The target was the curlin associated repeat-containing protein from Caenimonas koreensis.

Target sequence: MLTASAFAQTVYGSGSNGYSWQTQQIGSQTYGSDNKGNSWNNQQIGNQNYGSDNRGNSWNSQQIGNQTYGSDNRGNSWNAQRIGNQTYINGTGGRTVTCQTIGFQTFCN

Starting minibinder sequence: DEAERRRQLARLQRLFGASFNDENGLPVVNFRRRDPRGRRLSEDDVLRKARRSNGVSYEPFRAKDGSEWIRVSFLTEADAFNFAMSLAQ

The predicted pose of the binder on its target:
Amino acid sequence: MLTASAFAQTVYGSGSNGYSWQTQQIGSQTYGSDNKGNSWNNQQIGNQNYGSDNRGNSWNSQQIGNQTYGSDNRGNSWNAQRIGNQTYINGTGGRTVTCQTIGFQTFCN
Amino acid sequence: DEAERRRQLARLQRLFGASFNDENGLPVVNFRRRDPRGRRLSEDDVLRKARRSNGVSYEPFRAKDGSEWIRVSFLTEADAFNFAMSLAQ
């Protein structure tokens, strides 16, 4: 595993069954690709993140205090509110996820 | 609030055992992929969300109660948070 830095850095990710991907962070931008023809990018500007991929998808989020709001170009939106060690996430269609963070681990159900 | 946090900590430690004490020091999100009512994201959906959030490892596992989880580690807390948010779509 690699520690993050403010300059160029390549990180390799892995999943099960031989799936793998890599990302390269250059300044505020992250470029990713995998071994199945997908590519994507994210750009972090202050409290905002913007992402897109080679499949026509785009997404964005903005963090304001303990709340984060996000949306994509498929009609989805979501928001998260952190209270103590709990994070409450609500998405389009009334979907919810509740997460609890203890130390370096977060558990979402 | 503090008592509730302690109860949740004890429950999580009982449920996950040794895997709860992952010592790599990186932010980790553990997501329950299946629940008893069948409301689930596919493994492909979770993988897509993990890579989009710059995950650096992906590990399916089963907790002691038989429930199925996916653990993803990240370089930063911001990436982990973005992944967790994406789980609600």

All complexes were modeled and all binding outcomes predicted from them; neither was measured.

## Trial 1: F20N/G55S

In two binder loops, F20 packed against target F107 and the G55 backbone hydrogen-bonded to target W21. Predicted binding of F20N/G55S was equivalent to that of the starting design, which remained the parent. N20 traded the ring contact for a backbone hydrogen bond to target Q105, possibly an even exchange, while S55 kept the bond to W21.

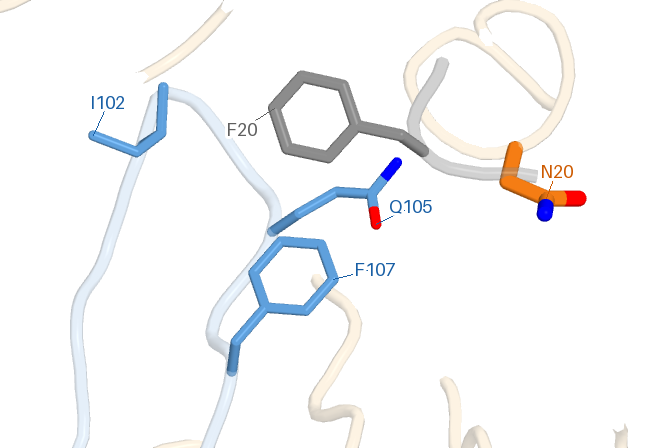
F20N beside target I102, Q105 and F107, with the old side chain gray, the new one orange and target residues blue. Here and below, any dashes link polar atoms that lie close in one sampled model; some don't hold up in repeat predictions, and the text doesn't count them.

## Trial 2: N24P

Binder loop residue N24 had no steady target contact. The binder with N24P was predicted to match the parent, which was retained. Proline rested against target F104, but this added contact was apparently insufficient by itself.

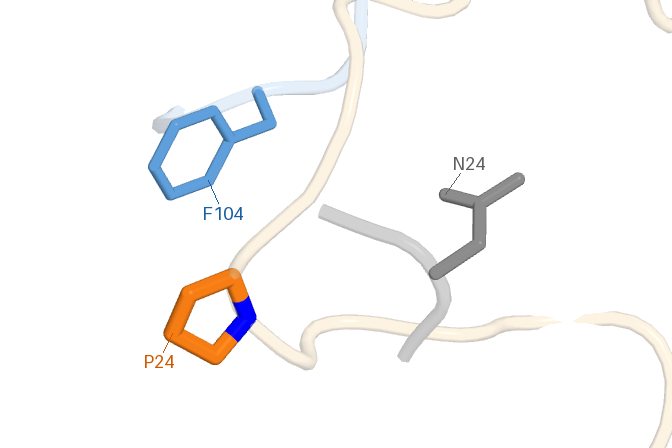
N24P near target F104, with the old binder superimposed on the new pose.

## Trial 3: E43S/L87I

E43, in binder helix 2, hydrogen-bonded to target S16, and L87, in helix 3, touched target C108. With E43S/L87I, the modeled binder appeared to bind less tightly and was discarded. I87 still reached C108, but S43 made no steady contact and binder F31 lost its packing against C108. Either loss could have contributed.

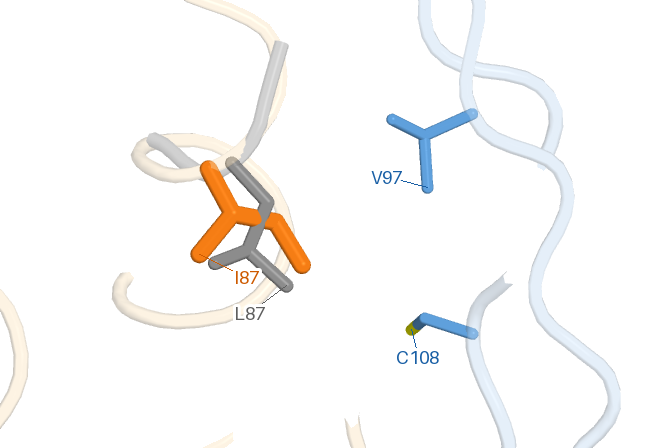
L87I beside target V97 and C108.

## Trial 4: N30F/L75N

N30, in binder strand 1, hydrogen-bonded to target Q105 and the T106 backbone and touched F107; loop residue L75 contacted target V11. The variant's estimated affinity was close to that of the parent, which was kept. F30 replaced side-chain hydrogen bonds with packing against target Q105 and F107, while N75 only grazed V11. Position 30 retained its backbone pairing with target T106 and C108, perhaps explaining the tolerance.

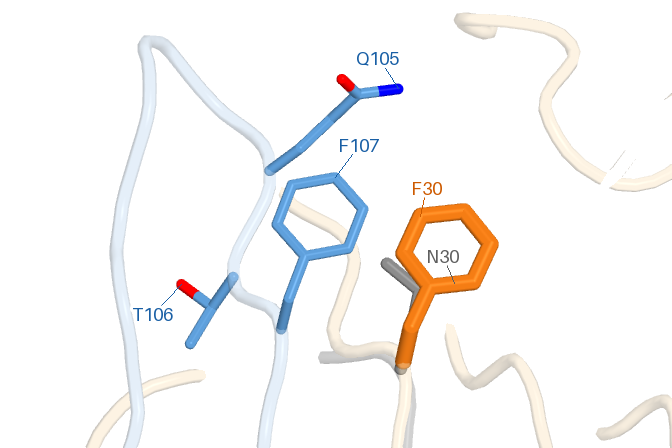
N30F beside target Q105, T106 and F107.

## Trial 5: F20S/F31Q

Binder F20 lay against target F107, and F31, in strand 1, against target C108. Modeled binding of F20S/F31Q was judged equivalent, leaving the parent unchanged. S20 hydrogen-bonded to target Q105 instead, and Q31 still touched C108, suggesting that neither aromatic ring was essential.

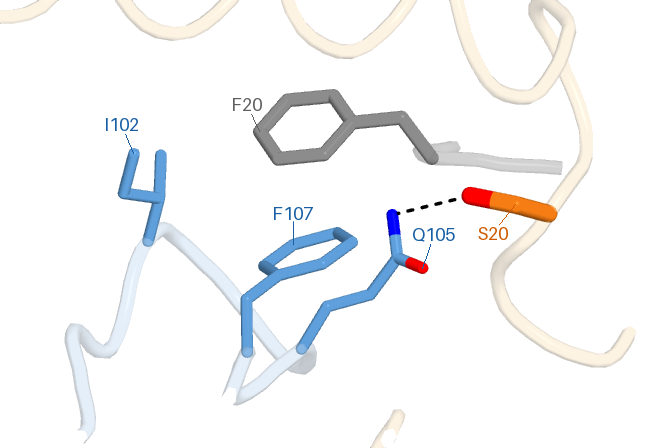
F20S with target I102, Q105 and F107.

## Trial 6: F20A

This single replacement removed the binder ring at position 20 that contacted target F107. The variant was predicted to match the parent and was not adopted. The A20 backbone hydrogen-bonded to target Q105, and further bonds appeared elsewhere, including binder N54 to target T23. These may have offset the lost packing.

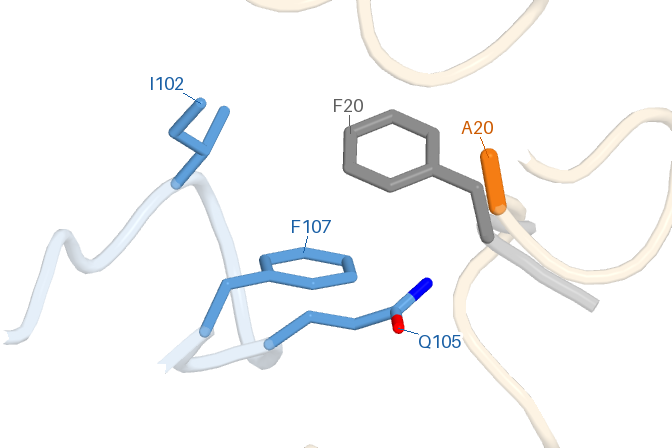
F20A with target I102, Q105 and F107.

## Trial 7: V29L/R52F

V29, in binder strand 1, grazed target T106 and C108. R52, in helix 2, formed a salt bridge with target D53 and lay against W59. With V29L/R52F, predicted binding weakened, and the parent was retained. L29 packed more fully against T106 and C108, and F52 kept the W59 contact but could not pair with D53. The missing charge was a plausible cause, although neither replacement was tested alone.

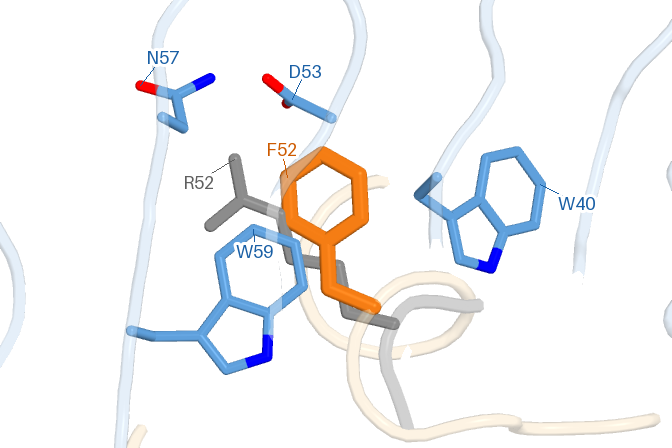
R52F among target W40, D53, N57 and W59.

## Trial 8: N24P/G55A

In the binder loops, N24 lacked a steady partner and G55 bonded through its backbone to target W21. The estimated affinity of N24P/G55A was higher, and it became the parent. P24 contacted target F104 and A55 kept the W21 bond, although binder Y58 lost its backbone pairing with target S14. Because N24P alone had been neutral, the gain probably required G55A, alone or together with proline. Alanine added no contact but may have restricted the loop's flexibility.

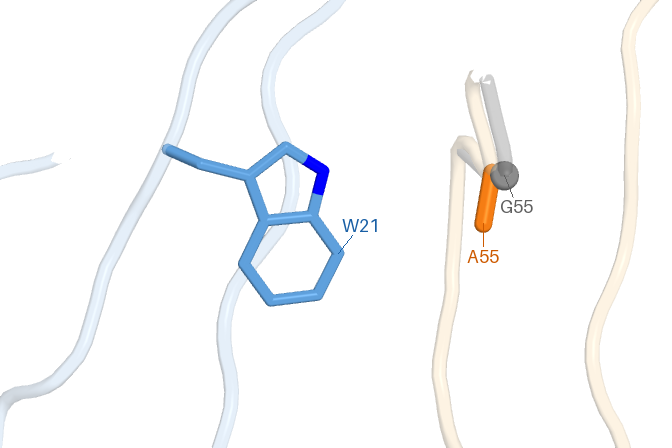
G55A beside target W21.

## Trial 9: E43T/L75Q

Binder E43 hydrogen-bonded to the side chain and backbone of target S16, and L75 touched target V11. Predicted binding of E43T/L75Q was equivalent to that of the new parent, which was kept. T43 lost the S16 bonds, while Q75 still reached V11. Restored backbone pairing between binder Y58 and target S14 may have compensated.

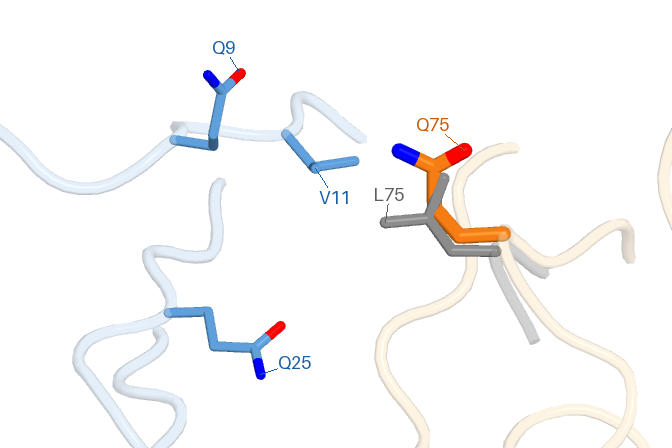
L75Q near target Q9, V11 and Q25.

## Trial 10: E43Q/L75W

The same binder residues, facing target S16 and V11, were replaced differently. The binder with E43Q/L75W was predicted to underperform the parent and was dropped. Q43 scarcely reached S16, W75 remained against V11, and binder R51 lost its salt bridge to target D34. Weaker polar contacts or the bulk of tryptophan could have been responsible.

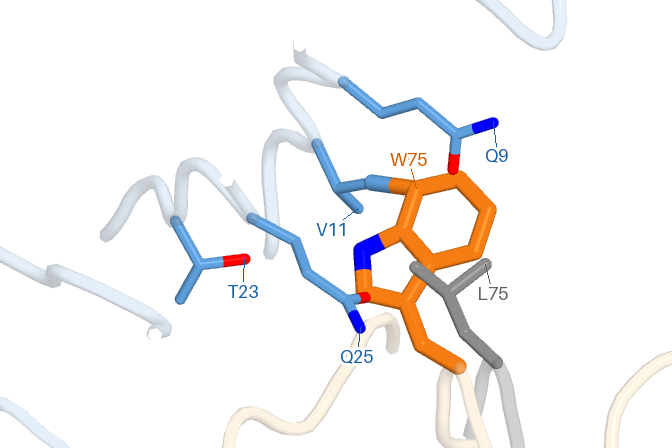
L75W near target Q9, V11, T23 and Q25.

## Trial 11: F20V

Binder loop residue F20 still packed against target F107. With F20V, the modeled binder appeared to bind more tightly, and the replacement was carried forward. Valine preserved the F107 contact that asparagine, serine and alanine had lost in the earlier parent, suggesting that a compact hydrophobic group suited this site. Several contacts elsewhere disappeared, however, so contacts alone did not explain the gain.

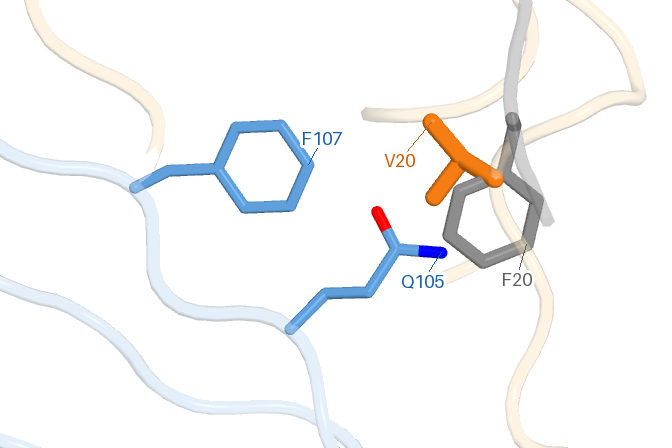
F20V beside target Q105 and F107.

## Trial 12: V28A/V29A

In binder strand 1, V28 paired with the backbone of target F104 and T106, while V29 lightly touched target T106 and C108. The variant's estimated affinity was close to that of the parent, which stayed in place. A28 preserved the pairing and A29 still grazed T106, consistent with this segment relying mainly on its backbone.

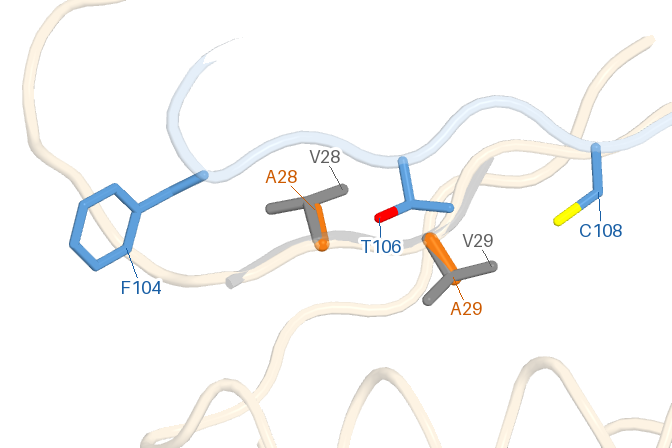
V28A/V29A alongside target F104, T106 and C108.

## Trial 13: V56L

V56, in binder strand 2, paired with the backbone of target S14. Modeled binding of V56L was judged worse, and the parent was kept. Leucine contacted target V11 but lost the pairing, and binder Y58 no longer touched target G15. The longer side chain, lacking valine's strand-favoring β-branch, may have shifted the strand.

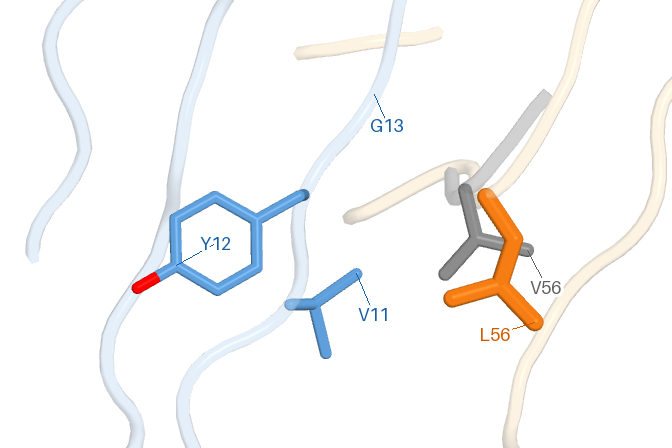
V56L near target V11, Y12 and G13.

## Trial 14: A55M/A84R

Binder A55 bonded through its backbone to target W21, and A84, in helix 3, made glancing contact with target I89, C99 and C108. The variant was predicted to underperform the parent and was set aside. M55 packed against W21, while binder L47 and R51 lost contact with that ring. R84 hydrogen-bonded to target T101 and T106 but approached the positively charged target R82. Crowding at W21, charge repulsion or both may have outweighed the new contacts.

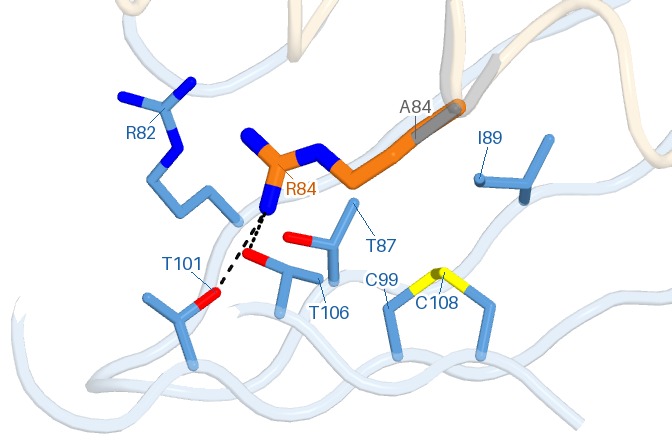
A84R among target R82, T87, I89, C99, T101, T106 and C108.

## Trial 15: P27Y/V28N

In binder strand 1, P27 touched target F104, and V28 paired with the backbone of target F104 and T106. P27Y/V28N appeared to bind more tightly in the model and became the parent. Both interactions persisted, and binder N28 and V20 now packed against target Q105. Binder N30 regained its bond to Q105, and W69 contacted target F107. Tyrosine may have suited the strand and the F104 ring better than proline, or asparagine may have helped organize contacts around Q105; their effects were not separated.

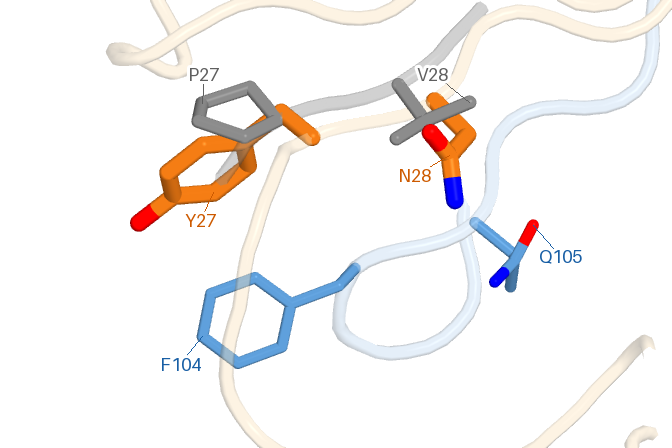
P27Y/V28N beside target F104 and Q105.

## Trial 16: L26Y/R51Y

Binder loop residue L26 grazed target F104. R51, in helix 2, hydrogen-bonded to target Y19 and lay against W21, N38 and W40. The estimated affinity of L26Y/R51Y was far lower than that of the parent, which was retained. Y26 remained peripheral. Y51 touched all three aromatic residues but lost the hydrogen bond and the N38 contact, and binder N54 disengaged from target T23. Removing a cation from this aromatic cluster was the likelier cause, although R51Y was not tested alone.

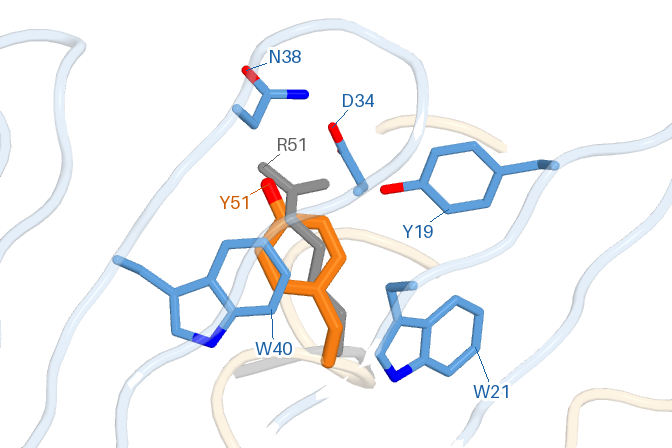
R51Y among target Y19, W21, D34, N38 and W40.

## Final design and target preferences

The best design, from trial 15, carried F20V/N24P/P27Y/V28N/G55A. It was predicted to bind far better than the starting design, and its interface was modeled with confidence.

Final sequence: DEAERRRQLARLQRLFGASVNDEPGLYNVNFRRRDPRGRRLSEDDVLRKARRSNAVSYEPFRAKDGSEWIRVSFLTEADAFNFAMSLAQ

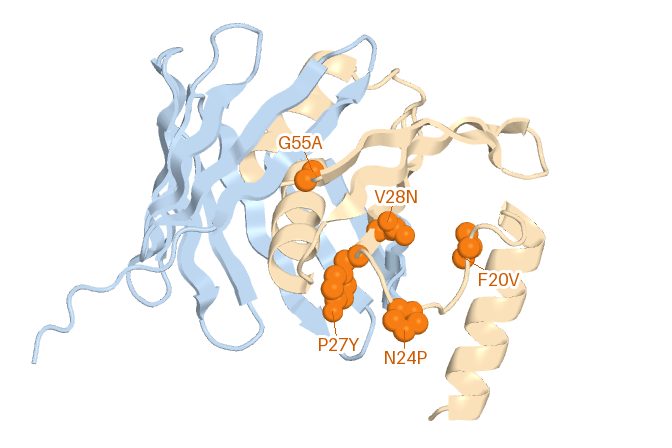
The final complex, with the target pale blue, the binder pale orange and side chains differing from the start shown as orange spheres.

The predictions favored a binder strand whose backbone, at positions 28 and 30, paired with target F104, T106 and C108. Side chains there could vary, but the best combination placed binder P24 and Y27 against target F104, polar N28 and N30 beside Q105, and compact, hydrophobic V20 against F107. Elsewhere, they favored alanine at binder position 55, valine at 56 for pairing with target S14, and arginines at 51 and 52, facing the target's Y19, W21 and W40 cluster and its acidic D53, respectively.

The predictions argued against leucine at binder position 56. Less certainly, because these replacements came in pairs, they also disfavored aromatic residues in place of either arginine, bulky residues at 55 or 75, and a positive charge at 84 near target R82. Losing the bond from binder E43 to target S16 never accompanied a predicted gain.